# Nanobody design against an Austropuccinia psidii gag domain protein

The starting design was a 115-residue nanobody (VHH) modelled against a largely helical surface of a retrotransposon gag domain-containing protein from Austropuccinia psidii MF-1. Nothing was measured in the lab: structures were predicted, and each mutation's effect was judged by computation. Numbering is sequential along each chain and follows no antibody scheme.

Target sequence (possibly a single domain): MKAPECLDGTQPFKVRNFIQSCQLIFHNDPEKFSQDRNKVLYATSFLIDRTAKWIEPYLSNLTNQDPNYLLNSWKLFQSQLSTSFGDPNEVRKAEEELDSLRMEEGGHVSLYISFFRSLVS

Starting nanobody: QVQLVESGGGLVQAGGSLRLSCAASGFTGDPLLTAWYRQAPGKEREWVAAIFLIGDNIKYADSVKGRFTISRDNAKNTVYLQMNSLKPEDTAVYYCYVVDDRPYWGQGTQVTVSA

Here is the predicted structure of the unmutated complex.
Amino acid sequence: MKAPECLDGTQPFKVRNFIQSCQLIFHNDPEKFSQDRNKVLYATSFLIDRTAKWIEPYLSNLTNQDPNYLLNSWKLFQSQLSTSFGDPNEVRKAEEELDSLRMEEGGHVSLYISFFRSLVS
Amino acid sequence: QVQLVESGGGLVQAGGSLRLSCAASGFTGDPLLTAWYRQAPGKEREWVAAIFLIGDNIKYADSVKGRFTISRDNAKNTVYLQMNSLKPEDTAVYYCYVVDDRPYWGQGTQVTVSA
Repeated sequence: MKAPECLDGTQPFKVRNFIQSCQLIFHNDPEKFSQDRNKVLYATSFLIDRTAKWIEPYLSNLTNQDPNYLLNSWKLFQSQLSTSFGDPNEVRKAEEELDSLRMEEGGHVSLYISFFRSLVS
Repeated sequence: QVQLVESGGGLVQAGGSLRLSCAASGFTGDPLLTAWYRQAPGKEREWVAAIFLIGDNIKYADSVKGRFTISRDNAKNTVYLQMNSLKPEDTAVYYCYVVDDRPYWGQGTQVTVSA
């Protein structure tokens, strides 16, 4: 499985592809990526320039165990990477499309929405 | 069985140099991250430097930039911390920290820099 391209933060359209590439890698090695921290550290290995500067303050506290700390949540990492460097129109369009669909129980639909956003290339 | 062995610590005068080594064994692949931490008496443990899975991605704490260099020898599964221009405030126990399937800590090596 090919490693993701390095992400320098200058091309917003590449953020979604970067996240999807990481998730394919995680899927192919679920034992190594059973914890979100390993997912975020893997992705961090490919951050350069602007994205490296963005994550750098969090690297000063690699032993932080707070589940709301950026390095400890793949969901939070994706969200903040997309907000900071991604295409805001893609997120808004995906939300508009999902709003037009009928919703089942919130928990199942919420997982589906997250999974759909993370897999669509 | 995972083992981390730090070495290279010692007593040195200010302005001197030391090279720390962290030899890793028992890992089945390349670690996601190897880092050095240090802890001075009465202080919290602080990060010093890190080298990621891709060896070109290296980060340093501001207090050591330009003086310390982290490097990796993949053939020996060893990460080095070259410490130059040492200052008394660099005195601490230095710990190797490796993330593979989970985090692992070495037992530490003492570095003492006399004025």

CDR1 and CDR3 lay against the target's Lys32, Asn38 and Leu41, with the binder's Asp100 forming a salt bridge to Lys32. CDR2 covered target residues Tyr42, Thr44, Ser45, Phe46 and Leu59. The framework also took part, its Tyr37, Trp47 and Trp105 meeting the target between Leu59 and Thr63. All mutations below were in the binder, each made on the current lead, the best design up to that point.

## Round 1: N57F

Asn57 in CDR2 hydrogen-bonded to the target backbone at Thr44 and Ser45. Due to N57F, the predicted interaction was undermined, and the starting design remained the lead. The variant could not be placed confidently on the target. Phenylalanine cannot make those side-chain hydrogen bonds, and its ring may have been too bulky.

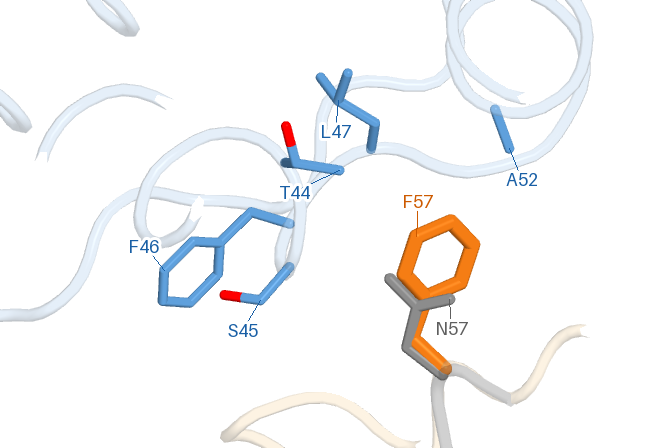
N57F near target Thr44, Ser45 and Phe46, with the old side chain gray, the new one orange and target residues blue. Only one of the repeated predictions is pictured each time, with dashes for its possible hydrogen bonds; only those that persist from model to model count as bonds in the text.

## Round 2: D30Y and Y97I

Asp30 in CDR1 made a backbone hydrogen bond to target Lys32, and Tyr97 in CDR3 rested against target Thr63. According to the prediction, the D30Y/Y97I variant bound worse than the current lead. No reliable pose emerged. Losing either a negative charge near the lysine or the reach of Tyr97 could have been responsible.

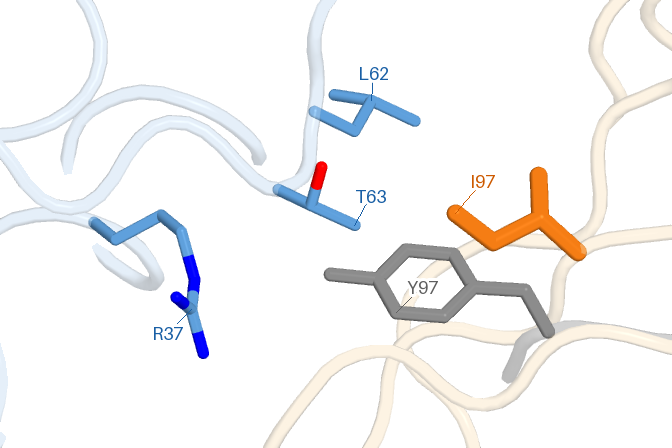
Y97I with target Arg37, Leu62 and Thr63.

## Round 3: L53R and D101E

Leu53 in CDR2 touched target Tyr42, while the backbone of Asp101 in CDR3 hydrogen-bonded to target Asn38. Our calculations indicated that L53R with D101E disfavored complex formation. The binding mode became uncertain. Arginine may have been unwelcome near the target's Lys32, though the longer glutamate could also have disturbed CDR3.

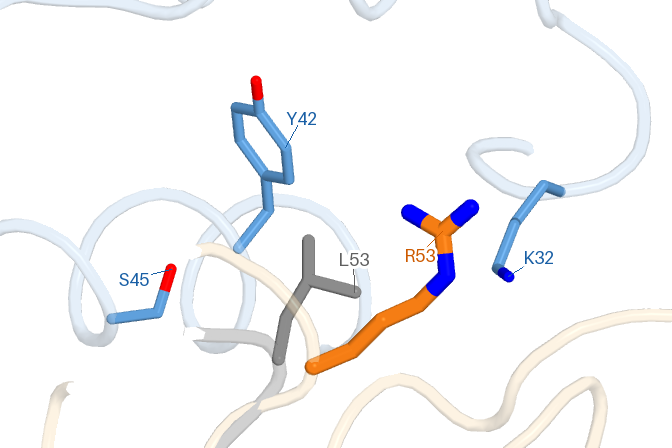
L53R with target Lys32, Tyr42 and Ser45.

## Round 4: L32E and D101Y

The binder's Leu32 in CDR1 sat against target Lys32, Asn38 and Tyr42, and Asp101 held its backbone bond to Asn38. With L32E and D101Y, the modelled interaction was weakened, and there was no dependable pose. Possible causes were a charge at a packing position and a large ring in place of a short acid.

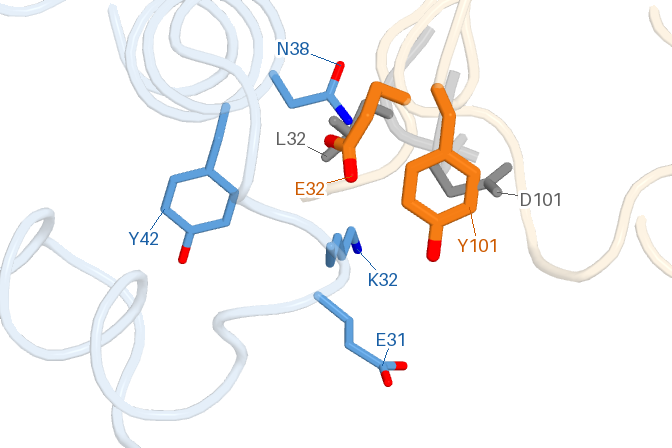
L32E and D101Y with target Glu31, Lys32, Asn38 and Tyr42.

## Round 5: F52N and I54R

In CDR2, Phe52 lay across target Thr44, Ser45 and Leu59, and Ile54 met target Phe46. The F52N/I54R variant was predicted to bind far worse than the current lead. Its position on the target was unresolved. Both mutations put polar groups in place of hydrophobic ones, probably sacrificing packing.

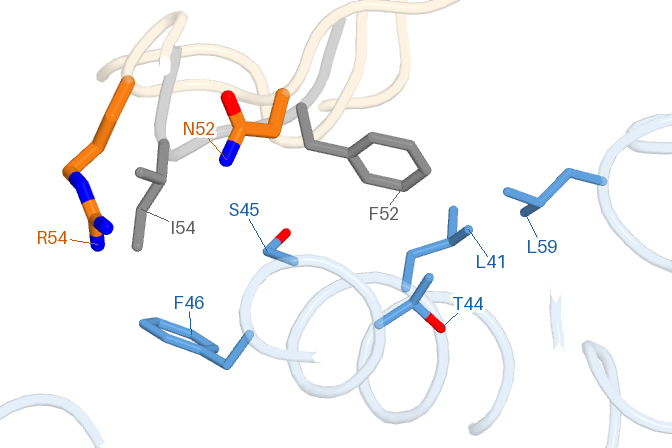
F52N and I54R laid onto the earlier design's pose, with target Thr44, Ser45, Phe46 and Leu59.

## Round 6: F52E

F52E changed only the ring that covered target Thr44, Ser45 and Leu59. The calculations indicated that it strongly disfavored the complex, and they yielded no trustworthy pose. Phe52 therefore appeared important in itself, plausibly because it filled a site where a carboxylate would be costly to bury.

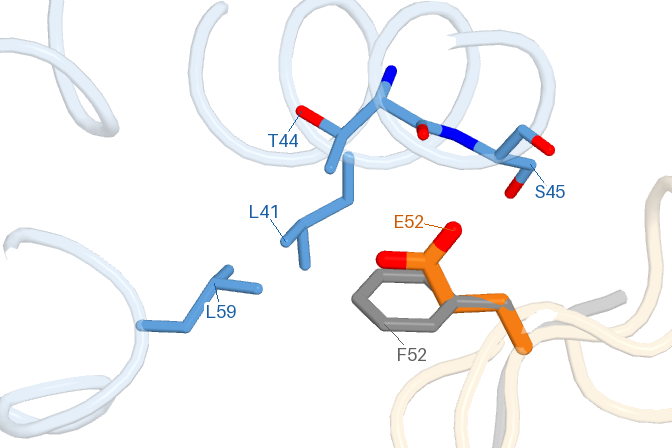
F52E laid onto the earlier design's pose, with target Leu41, Thr44, Ser45 and Leu59.

## Round 7: D56P and N57L

Asp56 in CDR2 had no steady target contact, and Asn57 bonded to the backbone of target Thr44 and Ser45. Due to D56P and N57L, the predicted interaction was reinforced, and this variant became the lead.

Pro56 met target Cys6, and Leu57 settled against target Thr44 and Leu59. Elsewhere, the binder's Ile54 reached Tyr42 and its Tyr97 gained a hydrogen bond to Arg37. The Asn57 hydrogen bonds were evidently replaceable. Proline may have stiffened the loop while leucine added nonpolar contact, but their shares could not be separated.

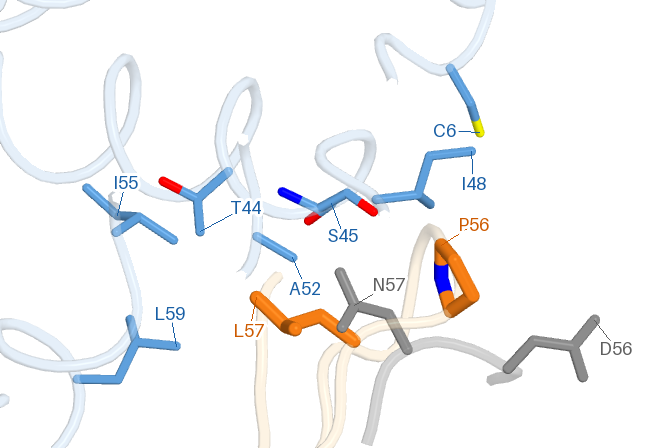
D56P and N57L with target Cys6, Thr44, Ser45 and Leu59.

## Round 8: F52Y

In the new lead, Phe52 touched target Leu41, Thr44, Ser45 and Leu59. According to the prediction, the F52Y variant bound far worse. Tyr52 kept all those neighbors and added a hydrogen bond to Thr44, but the binder's Leu33 lost contact with Leu41. The site may have been too snug for even a hydroxyl.

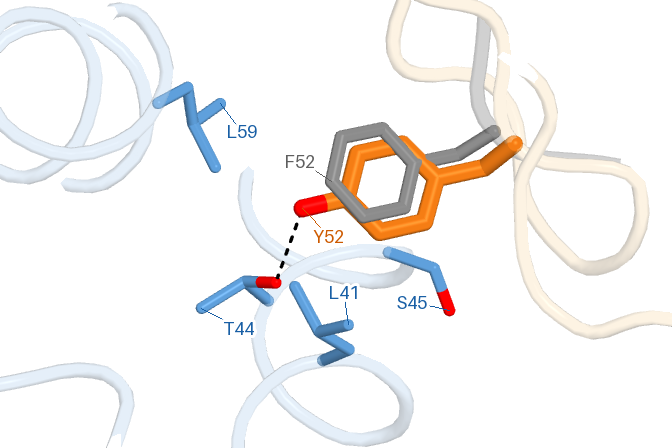
F52Y with target Leu41, Thr44, Ser45 and Leu59.

## Round 9: L33M and Y97N

Leu33 in CDR1 contacted target Leu41 and Leu62, while Tyr97 bonded to target Arg37 and leaned on Thr63. Our calculations indicated that L33M with Y97N strongly disfavored complex formation. No pose was convincing. Flexible methionine may have fitted the leucines poorly, or asparagine may have been too short to span Arg37 and Thr63.

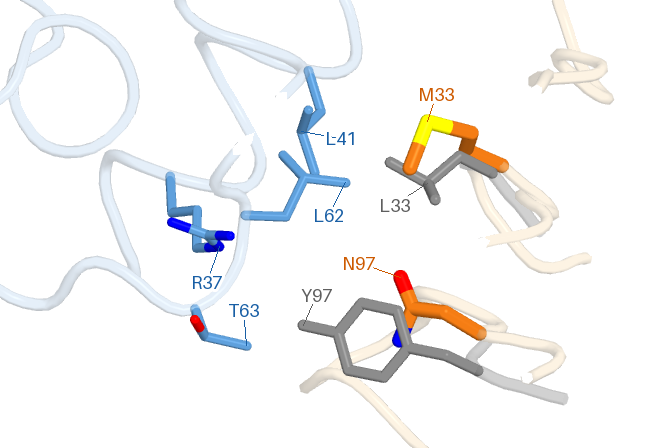
L33M and Y97N with target Arg37, Leu41, Leu62 and Thr63.

## Round 10: L57T

Leu57 lay against target Thr44 and Leu59. L57T undermined the modelled interaction. Thr57 only grazed target Thr44, Ser45, Leu47 and Leu59, suggesting that it was too small to fill the space and that leucine had been contributing to the lead.

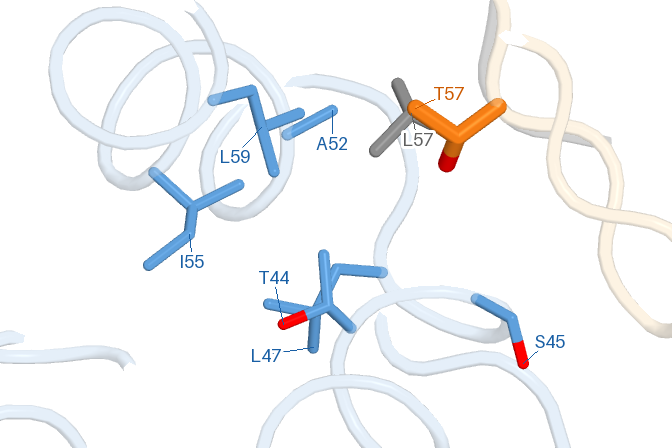
L57T with target Thr44, Ser45, Leu47 and Leu59.

## Round 11: V99M

Val99 in CDR3 touched target Leu41. The V99M variant was predicted to bind far worse than the current lead and could not be docked with confidence. The longer side chain probably overfilled a space suited to compact valine.

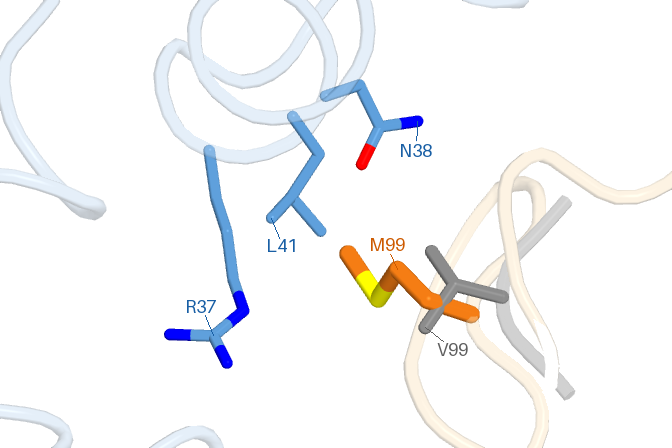
V99M with target Arg37, Asn38 and Leu41.

## Round 12: L57F and D101S

Leu57 contacted target Thr44 and Leu59, and the Asp101 backbone bonded to target Asn38. By our calculations, L57F with D101S disfavored the complex. Phe57 lay instead against target Cys6 and the stretch from Ser45 to Ile48, while Ser101 merely brushed target Gln35 and Asn38. As in round 1, the ring may not have fitted, although the lost Asn38 bond could also explain the decline.

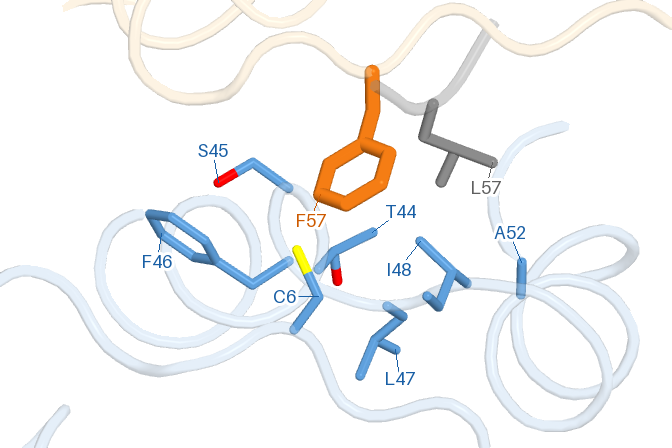
L57F with target Cys6, Ser45, Phe46, Leu47 and Ile48.

## Round 13: D30I and D100S

Both aspartates engaged target Lys32, Asp30 through its backbone and Asp100 through a salt bridge. The Asp100 backbone also bonded to target Asn38. Due to D30I and D100S, the predicted interaction was severely undermined, leaving no credible pose. Removing both negative charges around the lysine was a likely cause.

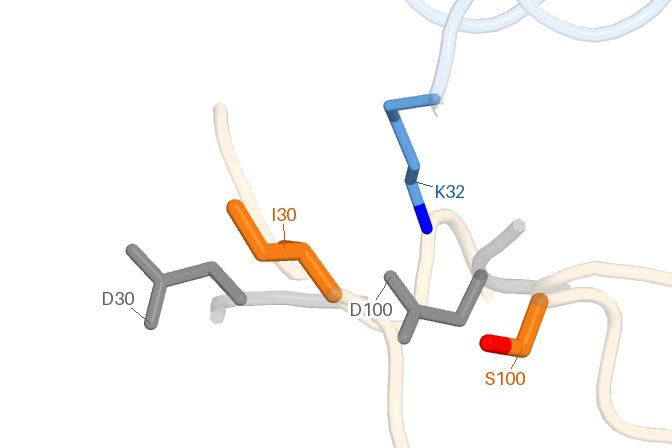
D30I and D100S with target Lys32.

## Round 14: F52P and D100S

Phe52 covered target Leu41, Thr44, Ser45 and Leu59, and Asp100 engaged target Lys32 and Asn38. According to the prediction, the F52P/D100S variant bound far worse than the current lead. Its placement was uncertain. The ring and the salt-bridging charge were both gone, and either loss might have sufficed.

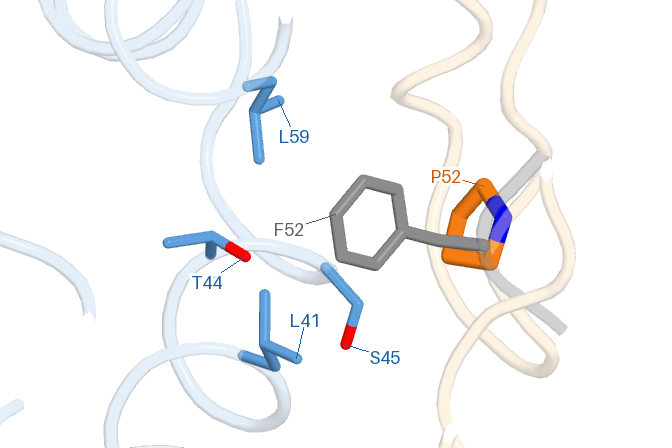
F52P with target Leu41, Thr44, Ser45 and Leu59.

## Round 15: G55T and Y97E

Gly55 in CDR2 only skimmed target Ser45, whereas Tyr97 engaged target Arg37 and Thr63. The calculations indicated that G55T with Y97E strongly disfavored complex formation.

Thr55 nestled against Ser45 and hydrogen-bonded to its backbone, and the binder's Trp47 reached target Leu62. However, Glu97 found no steady partner, even with Arg37 nearby. The binder's Leu33, Ile54 and Val99 also lost target Leu62, Tyr42 and Leu41, respectively. These scattered losses apparently outweighed the local gains.

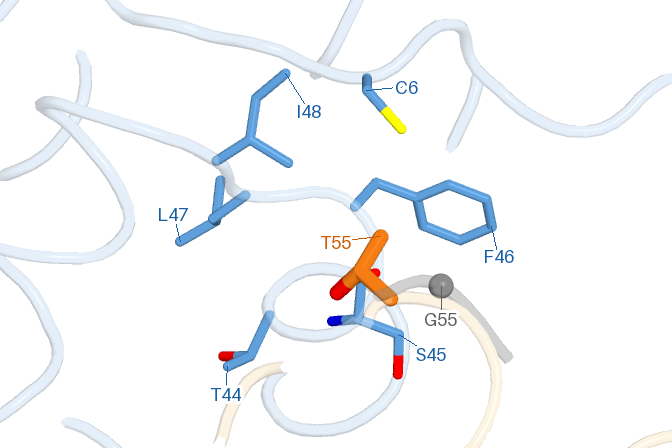
G55T with target Cys6, Thr44, Ser45 and Phe46.

## Round 16: I54H

Ile54 touched target Tyr42 and Phe46, and its backbone bonded to Ser45. Due to I54H, the predicted interaction was greatly reinforced, and the variant became the lead.

His54 kept both aromatic neighbors. Its own bond to Ser45 disappeared, while the binder's Leu57 gained a backbone-to-backbone bond with that residue. A flat imidazole may suit the two rings better than a branched aliphatic chain, though the small contact changes did not fully explain so large a gain.

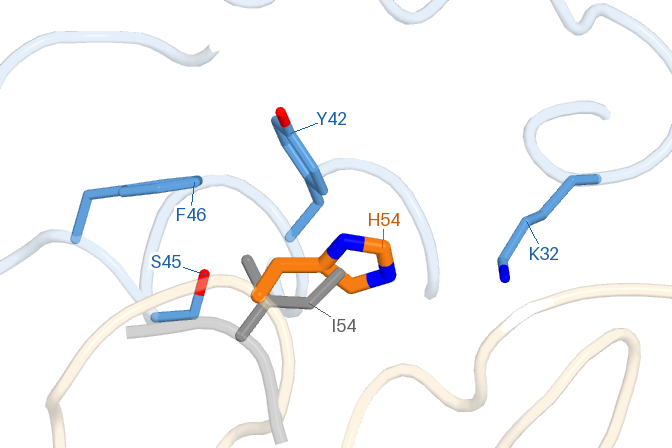
I54H with target Tyr42, Ser45 and Phe46.

## Round 17: L32I and L53F

The binder's Leu32 contacted target Lys32, Asn38, Leu41 and Tyr42, while Leu53 no longer had a steady partner. The L32I/L53F variant was predicted to bind better than the current lead and replaced it. Ile32 retained only Asn38 and Leu41, and Phe53 made no lasting contact. The contacts did not explain the improvement, which may have come from better-supported loop shapes.

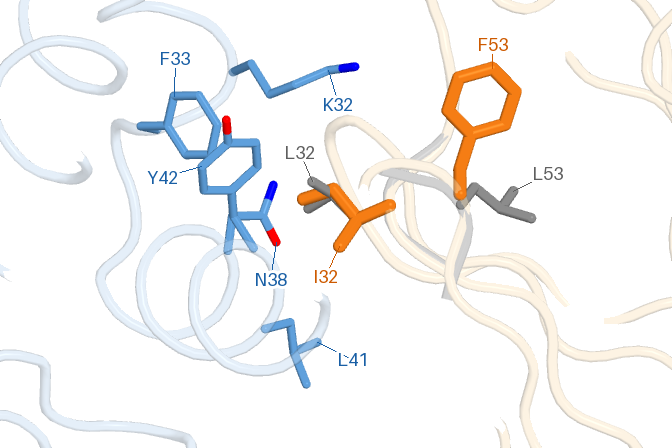
L32I and L53F with target Lys32, Asn38, Leu41 and Tyr42.

## Round 18: F52N and P56N

Phe52 still covered target Leu41, Thr44, Ser45 and Leu59, and Pro56 touched target Cys6. Our calculations indicated that F52N with P56N strongly disfavored the complex. No well-defined pose remained. This matched the other Phe52 replacements, though losing proline's rigidity may have contributed.

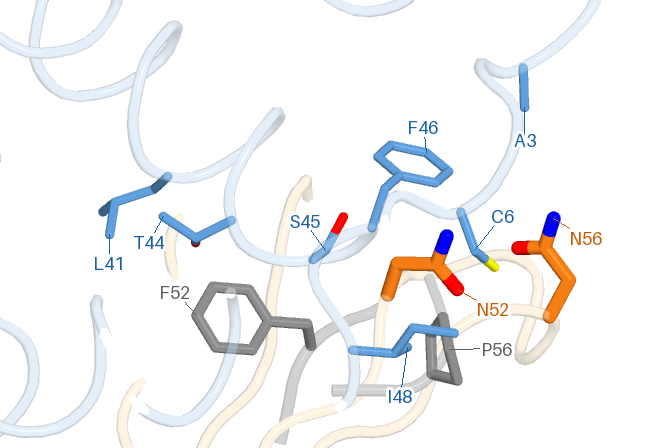
F52N and P56N with target Cys6, Leu41, Thr44 and Ser45.

## Round 19: A35L and V99L

Ala35 in CDR1 lightly touched target Leu62, and Val99 contacted target Leu41. With A35L and V99L, the modelled interaction was weakened, so the lead was unchanged.

Leu35 still only grazed Leu62, and Leu99 met target Asn38 instead of Leu41. The binder's Ile32 gained Tyr42, Gly55 bonded to the Ser45 backbone, and Pro56 moved from Cys6 to Ile48. Meanwhile, its Leu33 lost Leu62 and His54 lost Tyr42. The added bulk seemingly shifted the binder, consistent with limited room at position 99.

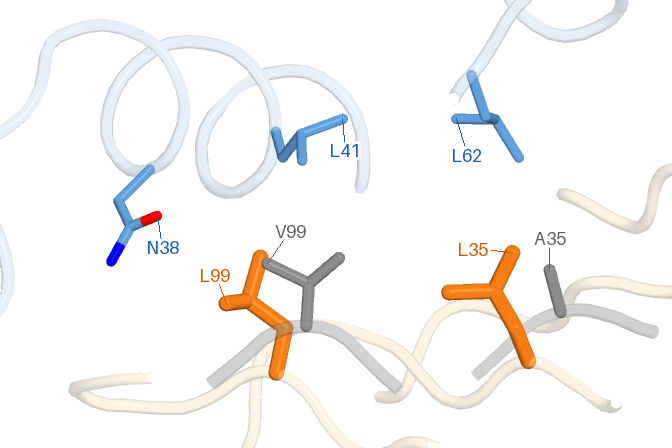
A35L and V99L with target Asn38, Leu41 and Leu62.

## The final design

The best design came from round 17 and carried L32I, L53F, I54H, D56P and N57L. It was predicted to bind far better than the start, with a confidently modelled interface.

Final sequence: QVQLVESGGGLVQAGGSLRLSCAASGFTGDPILTAWYRQAPGKEREWVAAIFFHGPLIKYADSVKGRFTISRDNAKNTVYLQMNSLKPEDTAVYYCYVVDDRPYWGQGTQVTVSA

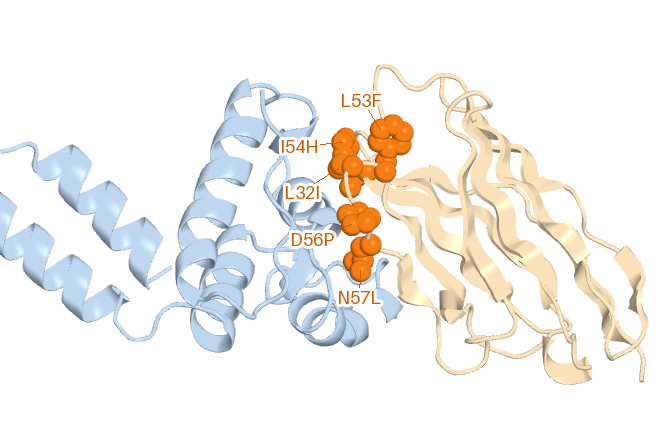
The final complex, with the target pale blue, the binder pale orange and side chains that differ from the start as orange spheres.

## What the target wants from a binder

The predictions favored a closely fitted CDR2. Phe52 belonged over target Leu41, Thr44, Ser45 and Leu59, and every variant replacing it fared far worse, even with tyrosine. His54 against target Tyr42 and Phe46 was the clearest single gain. Pro56 beside target Cys6 worked in combination with Leu57, a position where medium-sized leucine did better than threonine and both phenylalanine variants fell short.

Around target Leu41, the favored binder residues were compact and aliphatic: Ile32, Leu33 and Val99. Ile32 arrived together with Phe53, so neither earned separate credit. The predictions also supported keeping Asp30 and Asp100 near target Lys32, Asp101 at Asn38, and Tyr97 between Arg37 and Thr63, although these were changed only in pairs. Framework contacts went untested, including those of Tyr37, Trp47 and Trp105 and the final design's salt bridges from Lys59 and Lys65 to target Glu56.

The calculations argued against replacing Phe52, enlarging Val99, shortening Tyr97 or stripping the acids around target Lys32. They also gave no reason to trade established packing for an extra hydrogen bond.